# Fitting a nanobody to an AraC/XylS-type helix-turn-helix protein

The site on this target, an HTH araC/xylS-type domain-containing protein from Bacteroidota, posed a problem of mixed chemistry. Its helices and loops set hydrophobic side chains among acids, amides and basic groups, so a binder had to cover greasy surface without leaving polar atoms unpartnered.

Target sequence: MLTIYNQTERISSNFKKLIFQNNFLESPSFFAKKLNISTSHLNDCVNSNTGKSVTYWLQNAMIVEAQRLLYYTDNDVKEIAYNLGFEDHSYFSRLFKKISNETPLSFRRKFRE

Starting nanobody sequence: QVQLQESGGGLVQPGGSLRLSCAASGDISSIKVEGWYRQSPGKQRELVATILRSGKTIHVYSVKGRFTISRENAKNAWYLQMNSLKPEDTGVYYCHAILGPFDGSWGQGTQVTVSS

Backbone model:
């Protein structure tokens, strides 16, 4: 019992460390392969430990990087989205608003004056 | 698959210059975005500069005007010219390629140290 809980926490912690070490989203299968487990098992561990899916954490990490680029560059939203691998700029903007509670342009204006 | 190898790192005094090179091999036609990242010990890897298929570049403010990314398609390579180097530029520099949605490839890293 305790060993099972330790494995779930360890897998989730290692997943978060991988996200931290790599600023860009990789596919869920990349992380599962890196951790030498199935994608399904990774999802179960992360959901159990954090209450959020693997996909949520990857999307969240990508939006945090988008926030950084909005703050630290002059590039437009479309260029930033493309740089992060988002081919659908409308989807990127909706995801950004979902996670950040504001549009990319509003975010940039708020922190730049 | 794409394999990336950095070169050109080293020790340099403040105010000096270095030129980093990234050589790509494998399925290079899959590369959509070429870039450079850097990492200080204990910190998250951060973007330095990228170059898009259109030729448009992204440079973070901390390096804008000092660093220039460029691409040489004939050699399957891209470069980071780093001028006016500062101690805070010290770190491991990684080249990076985006191959598709949520799919990237990293080099192994090259150390850049800016110290008196």
């Amino acid at each position: 019992m305790l060993t099972i809980y330790n494995q779930t926490e360890r897998i989730s912690s290692n997943f978060k460390k991988l996200i931290f070490q790599n600023n860009f989203l990789e596919s869920p299968s990349f992380f599962a392969k890196k951790l030498n487990i199935s994608t399904s098992h990774l999802n179960d561990c992360v959901n159990s430990n954090t209450g959020k899916s693997v996909t949520y954490w990857l999307q969240n990490a990508m939006i945090v990087e988008a926030q950084r680029l909005l703050y630290y560059t002059d590039n437009d939203v479309k260029e930033i989205a493309y740089n992060l691998g988002f081919e659908d700029h409308s989807y990127f903007s909706r995801l950004f608003k979902k996670i950040s509670n504001e549009t990319p342009l509003s975010f940039r204006r708020k922190f730049r004056e | 698959q794409v394999q990336l190898q950095e070169s050109g790192g080293g020790l340099v005094q403040p105010g000096g210059s270095l030129r980093l090179s990234c050589a790509a091999s494998g399925d290079i036609s899959s590369i959509k975005v070429e870039g450079w990242y850097r990492q200080s010990p204990g910190k998250q890897r951060e973007l330095v500069a990228t170059i898009l298929r259109s030729g448009k570049t992204i440079h973070v403010y901390s390096v804008k005007g000092r660093f220039t990314i460029s691409r040489e398609n004939a050699k399957n390579a891209w470069y980071l010219q780093m001028n006016s180097l500062k101690p805070e530029d010290t770190g491991v520099y990684y080249c990076h390629a985006i191959l598709g949605p949520f799919d990237g490839s990293w080099g192994q890293g090259t150390q850049v140290t800016v110290s008196s």

All structures and outcomes here came from computation, and none was measured in an assay. Residues are numbered sequentially along each chain, not by an antibody scheme.

In the starting model, the binder's CDR2 lay against the target's Asn75, Glu79, Tyr82 and Asn83, while CDR3 reached the target's Ser27 and Met62. The binder's framework also took part, with Glu46 paired to the target's Arg68 and Tyr61 resting along the target's Tyr72 to Asp74. Each round made substitutions in the incumbent, the best design up to that point, and was compared with it.

## Round 1: G100S

With G100S, the binder's predicted hold on the target was essentially unchanged. Gly100, in CDR3, had made no consistent contact, and serine only grazed the target's Gly85. The starting design remained the incumbent.

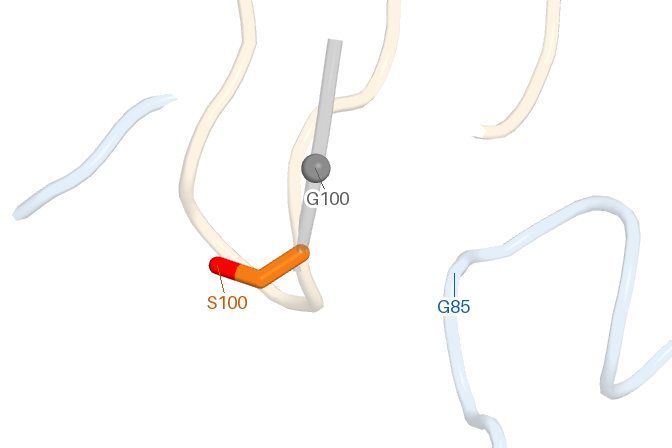
G100S beside the target's Gly85, with the old side chain gray, the new one orange and target residues blue. The close-ups each come from a single predicted structure, whose polar contacts are dashed; the discussion ignores those that don't recur across predictions.

## Round 2: F102R

Once F102R was introduced, the nanobody became a far weaker predicted binder. Phe102, in CDR3, had rested against the target's Met62 and shared a backbone hydrogen bond with the target's Ser27. The arginine variant could not be placed reliably, so its contacts were unknown. Trading an aromatic ring for a flexible, charged chain probably removed a hydrophobic anchor. Phe102 stayed.

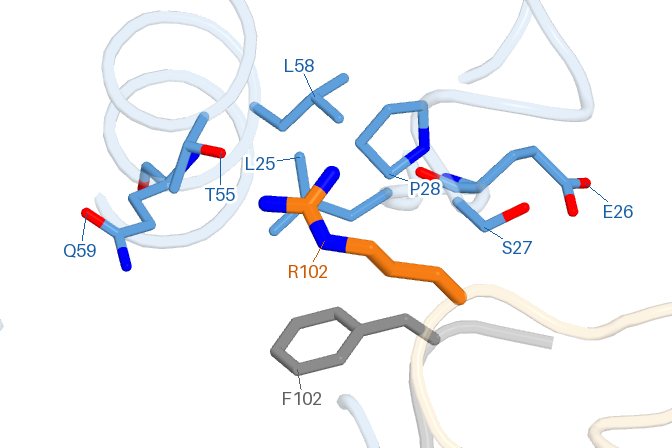
F102R laid onto the earlier design's pose, near the target's Leu25, Ser27, Leu58 and Gln59.

## Round 3: S54D/P101I

S54D/P101I was a predicted gain for binding. Position 54, in CDR2, had no lasting contact as either serine or aspartate. In CDR3, Pro101 had only brushed the target's Gly85, whereas Ile101 nestled against the target's Met62 and Phe86 and formed a backbone hydrogen bond with Gly85.

Isoleucine offers a branched hydrophobic side chain and the backbone NH that proline lacks. That made it the likelier contributor, although neither substitution was tested alone. Both were carried into the new incumbent.

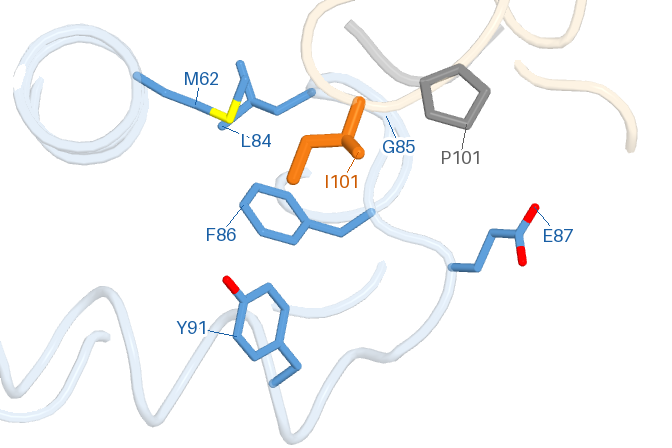
P101I among the target's Met62, Leu84, Gly85 and Phe86.

## Round 4: G100S

The binder was again changed by G100S, now beside Ile101, and what followed for predicted binding was enhancement. Glycine and serine both made only glancing contact with the target's Gly85, so the contacts did not explain the gain. Serine may have stiffened the loop in a shape that was useful only after the previous round's changes. Ser100 joined the incumbent.

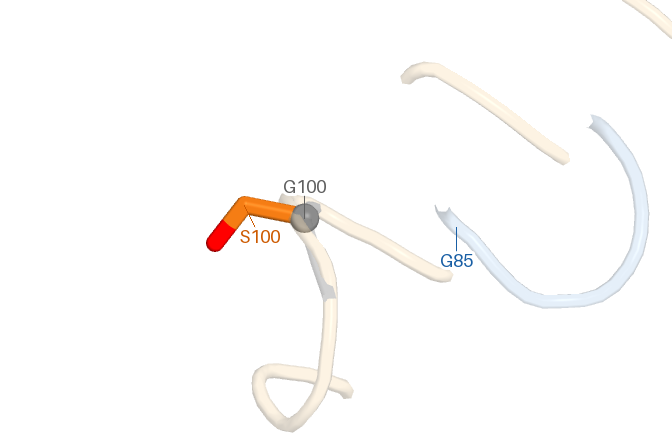
G100S next to the target's Gly85.

## Round 5: V33S/K56S

The V33S/K56S variant brought no clear gain or loss in modelled binding. In CDR1, valine and serine at position 33 both skimmed the target's Tyr82 and Asn83. In CDR2, Ser56 gave up the packing and salt bridge that Lys56 had made with the target's Glu79, keeping only a faint touch.

The binder's Ile58 picked up contact with Glu79, while its Ile98 lost the target's Leu84. The salt bridge appeared dispensable in this combination, perhaps because solvent competes well for exposed charges. Neither substitution was kept.

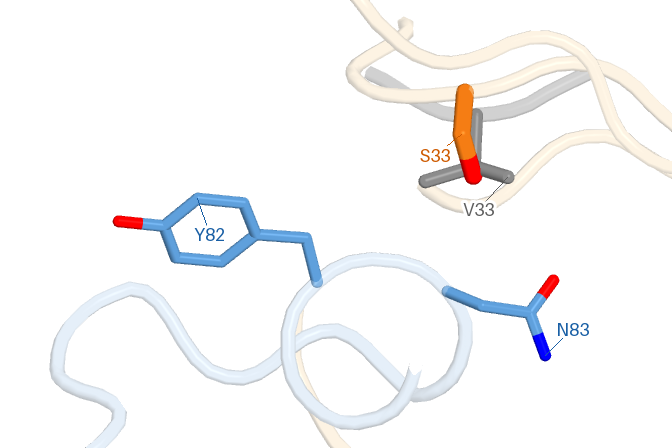
V33S facing the target's Tyr82 and Asn83.

## Round 6: E34V

With E34V in place, the target was predicted to be engaged about as well as by the incumbent. Neither glutamate nor valine at this CDR1 position made sustained contact with the target, which probably explained why removing the charge mattered so little. Glu34 was retained.

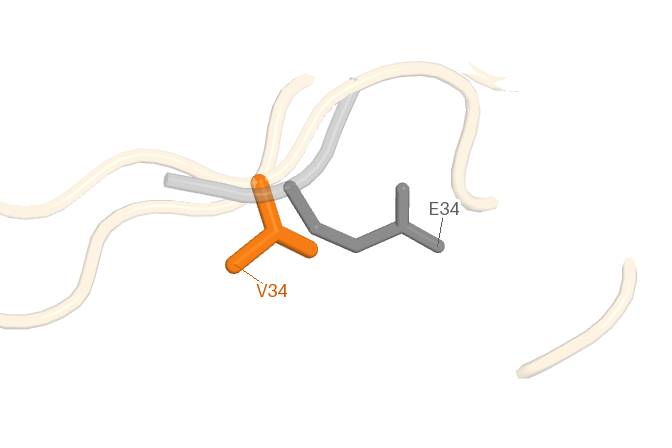
E34V, with no target residue close enough to be drawn.

## Round 7: V33K

With V33K, the computed hold on the target loosened sharply. Val33 had sat lightly against the target's Tyr82 and Asn83, and the lysine variant yielded no trustworthy pose. Since serine had been tolerated here alongside K56S, the trouble was more plausibly lysine's length or charge than the loss of valine. The incumbent stood.

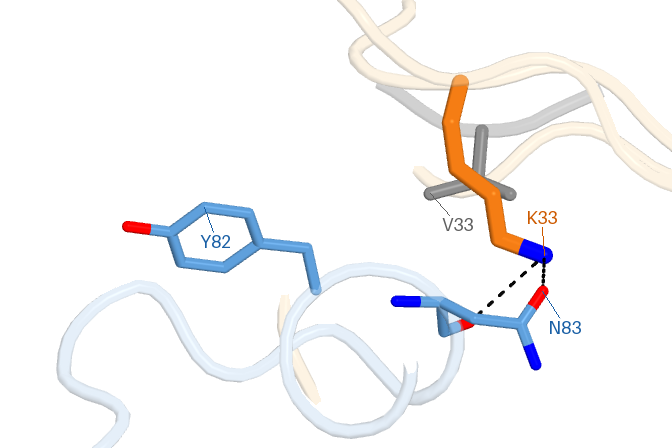
V33K near the target's Tyr82 and Asn83.

## Round 8: T57Y

Once T57Y was introduced, the nanobody was predicted to be neither a tighter nor a weaker binder. This CDR2 residue hydrogen-bonded to the target's Asn75 through its backbone, which tyrosine did just as threonine had. The ring found no partner, and a new contact between the binder's Ile98 and the target's Gly85 brought no evident benefit. Thr57 remained.

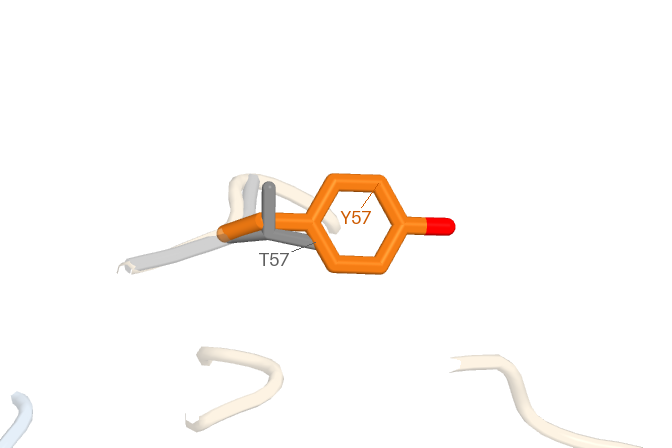
T57Y, with no target residue near enough to appear.

## Round 9: V33I/I101L

V33I/I101L was a large predicted loss for binding. Ile33 pressed more fully against the target's Tyr82 and Asn83 than valine had. Leu101 lay against the target's Met62, Gly85 and Phe86 but lacked isoleucine's backbone hydrogen bond to Gly85. The binder's Lys56 also lost its packing against the target's Glu79.

Extra bulk at 33 may have displaced the binder, or leucine's different branching may have shifted CDR3, but the two effects could not be separated. Both substitutions were discarded.

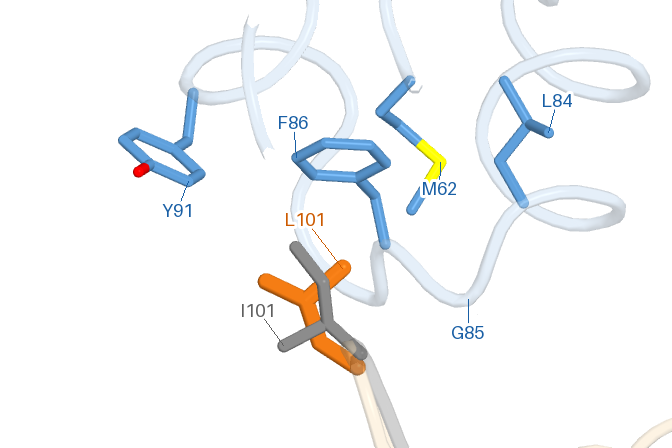
I101L among the target's Met62, Gly85 and Phe86.

## Round 10: I58D

The binder was changed by I58D, and severe impairment of predicted binding followed. Ile58, in CDR2, had fitted against the target's Thr73, Asn75 and Asn83, while the aspartate variant had no dependable placement. Although those neighbors are polar, a carboxylate would be costly to shield from water among them and might be repelled by the target's nearby Glu79. Ile58 stayed.

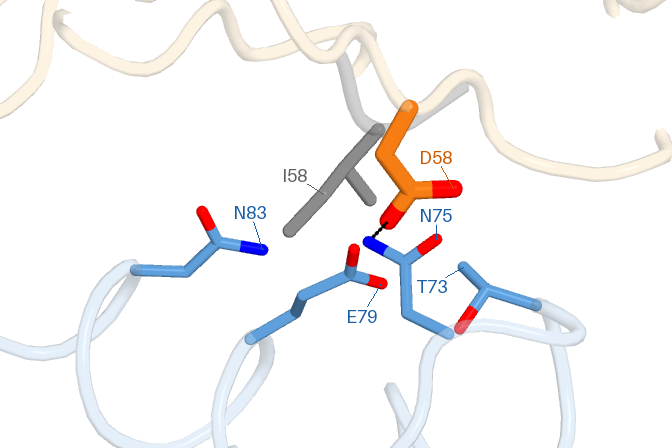
I58D near the target's Thr73, Asn75, Glu79 and Asn83.

## Round 11: K32R

The K32R variant was dropped, as it was predicted to bind the target worse. Lys32, in CDR1, had formed a salt bridge with the target's Glu87. Arginine preserved that bridge and added packing against the same residue, so the contacts did not account for the decline. The broader guanidinium group may simply have fitted less comfortably.

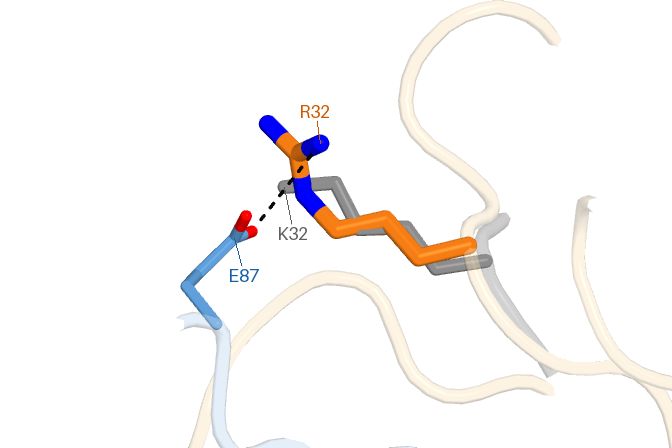
K32R beside the target's Glu87.

## Round 12: I101H

With I101H in place, the target was engaged far worse in the prediction than by the incumbent. Ile101 had combined contact with the target's Met62 and Phe86 with its backbone bond to the target's Gly85. No credible pose emerged for histidine, whose flat, polar ring probably suited this hydrophobic patch poorly. Ile101 was retained.

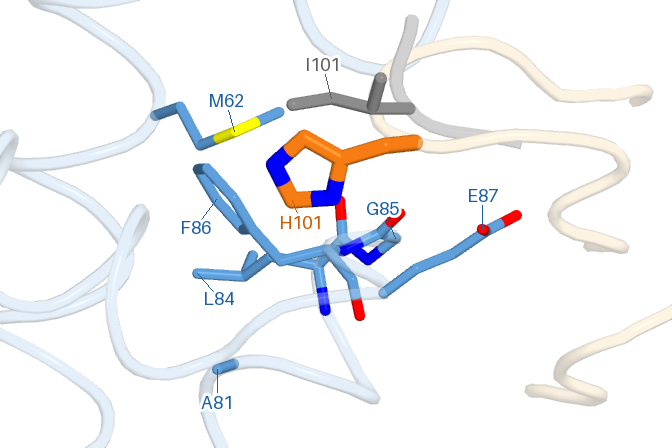
I101H laid onto the earlier design's pose, near the target's Met62, Gly85 and Phe86.

## Round 13: I58L/I98T

With I58L/I98T, the modelled hold on the target stayed about the same. Leu58 preserved isoleucine's contacts with the target's Thr73, Asn75 and Asn83 and also reached the target's Leu69. In CDR3, Thr98 gave up Ile98's packing against the target's Leu84 and only grazed Asn83 and Gly85. Elsewhere, the binder's Trp106 met the target's Leu25.

Leucine seemed an acceptable aliphatic replacement at 58, though opposing effects could have cancelled. The pair was not carried forward.

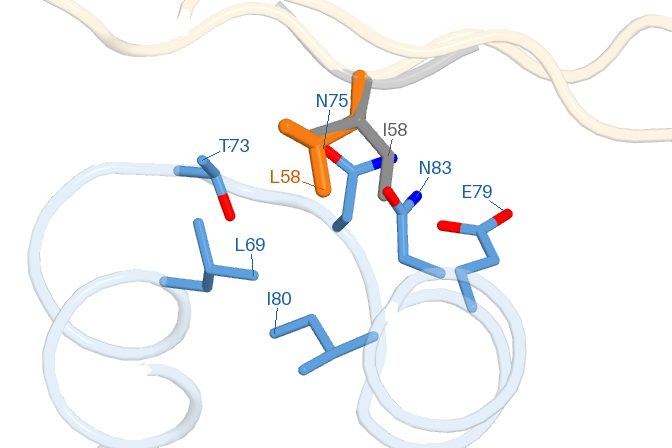
I58L among the target's Leu69, Thr73, Asn75 and Asn83.

## Round 14: T50S

Once T50S was introduced, the nanobody became a tighter predicted binder. Thr50, in CDR2, had both hydrogen-bonded to the target's Asn83 and packed against it. Serine kept the hydrogen bond without the packing, and the binder's framework Leu47 gained a backbone hydrogen bond to the target's Arg68. Removing a methyl group while keeping the hydroxyl may have let the surfaces settle closer together. This variant became the incumbent.

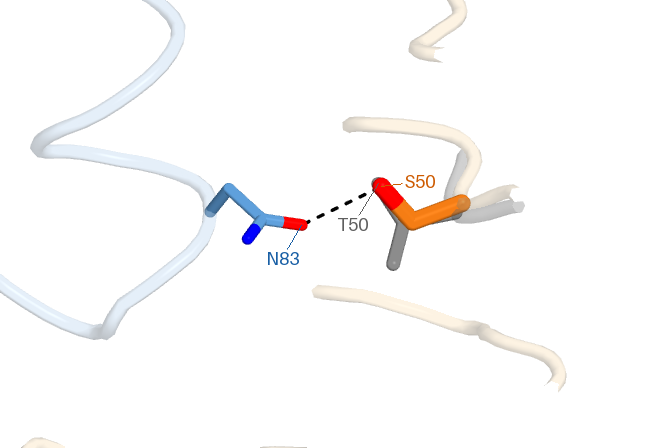
T50S next to the target's Asn83.

## Round 15: I58Y

I58Y was a large loss for computed binding. Isoleucine had still been seated against the target's Thr73, Asn75 and Asn83, but the tyrosine variant could not be positioned with any certainty. The ring was probably too bulky. Taken with the aspartate and leucine variants, this suggested a space suited to a medium-sized aliphatic group. Ile58 stayed.

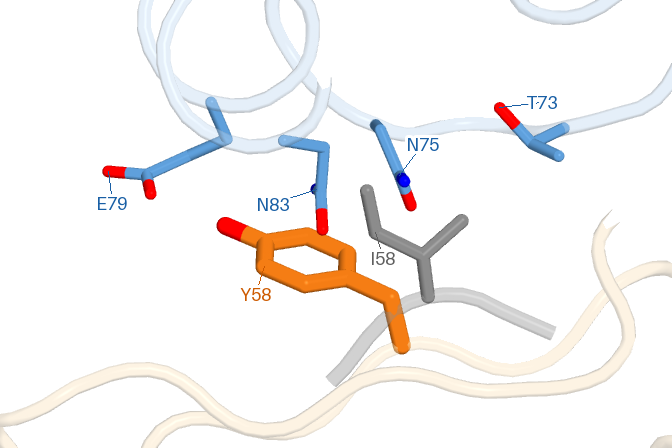
I58Y near the target's Thr73, Asn75, Glu79 and Asn83.

## Round 16: V33S/I98T

The binder was changed by V33S/I98T, with no net effect on predicted binding. Ser33 replaced valine's packing against the target's Asn83 with a hydrogen bond. Thr98 exchanged contact with the target's Leu84 for a hydrogen bond to the backbone of Asn83.

The binder's Lys32 gained contact with the target's Tyr82, and its Lys64 formed a salt bridge with the target's Asp74, but its Ile101 lost the target's Met62. Polar gains appeared to offset hydrophobic losses, and the incumbent was kept.

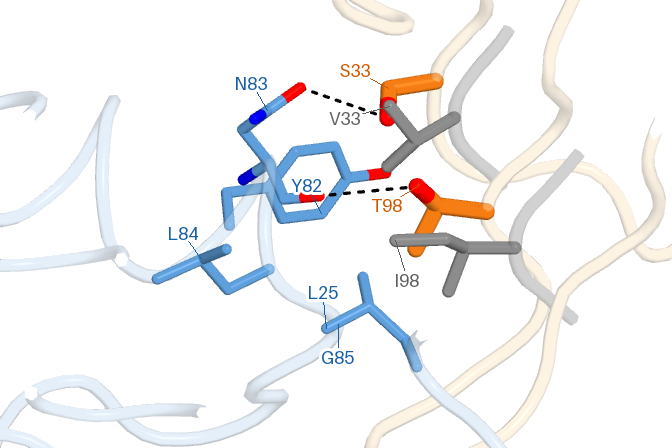
V33S/I98T near the target's Tyr82, Asn83, Leu84 and Gly85.

## The final design

The best design overall came from round 14 and carried T50S/S54D/G100S/P101I. It was predicted to bind far better than the starting nanobody, with moderate confidence in the modelled interface.

Final nanobody sequence: QVQLQESGGGLVQPGGSLRLSCAASGDISSIKVEGWYRQSPGKQRELVASILRDGKTIHVYSVKGRFTISRENAKNAWYLQMNSLKPEDTGVYYCHAILSIFDGSWGQGTQVTVSS

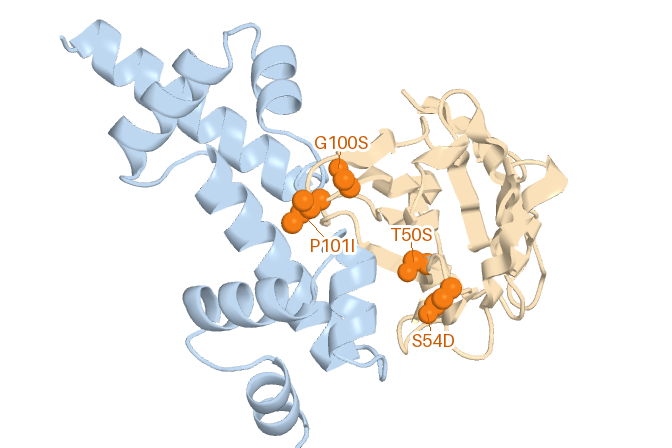
The whole final complex, with the target pale blue, the binder pale orange and the side chains that differ from the start as orange spheres.

## What this target wants from a binder

The predictions favored a hydrophobic stretch of CDR3. The binder's Ile101 covered the target's Met62 and Phe86, and its Phe102 met the target's Leu58, Gln59 and Met62, with backbone hydrogen bonds to the target's Gly85 and Ser27 respectively. Serine at 100 helped once S54D/P101I was present.

Around the target's Asn83, the models favored modest side chains on the binder: serine at 50, isoleucine or possibly leucine at 58, and valine or possibly serine at 33. Lysine at 32 was preferred to arginine opposite the target's Glu87. Binder positions 34 and 57 tolerated the substitutions tried, as did 56 and 98 within pairs. The framework's Glu46, Leu47 and Tyr61 engaged the target from Arg68 to Asp74 but were never varied.

The predictions argued against lysine at 33, aspartate or tyrosine at 58, histidine at 101, arginine at 102 and the V33I/I101L pair. Added contact alone did not reliably improve predicted binding, which seemed to depend more on side chains of suitable size and polarity that left the backbone hydrogen bonds intact.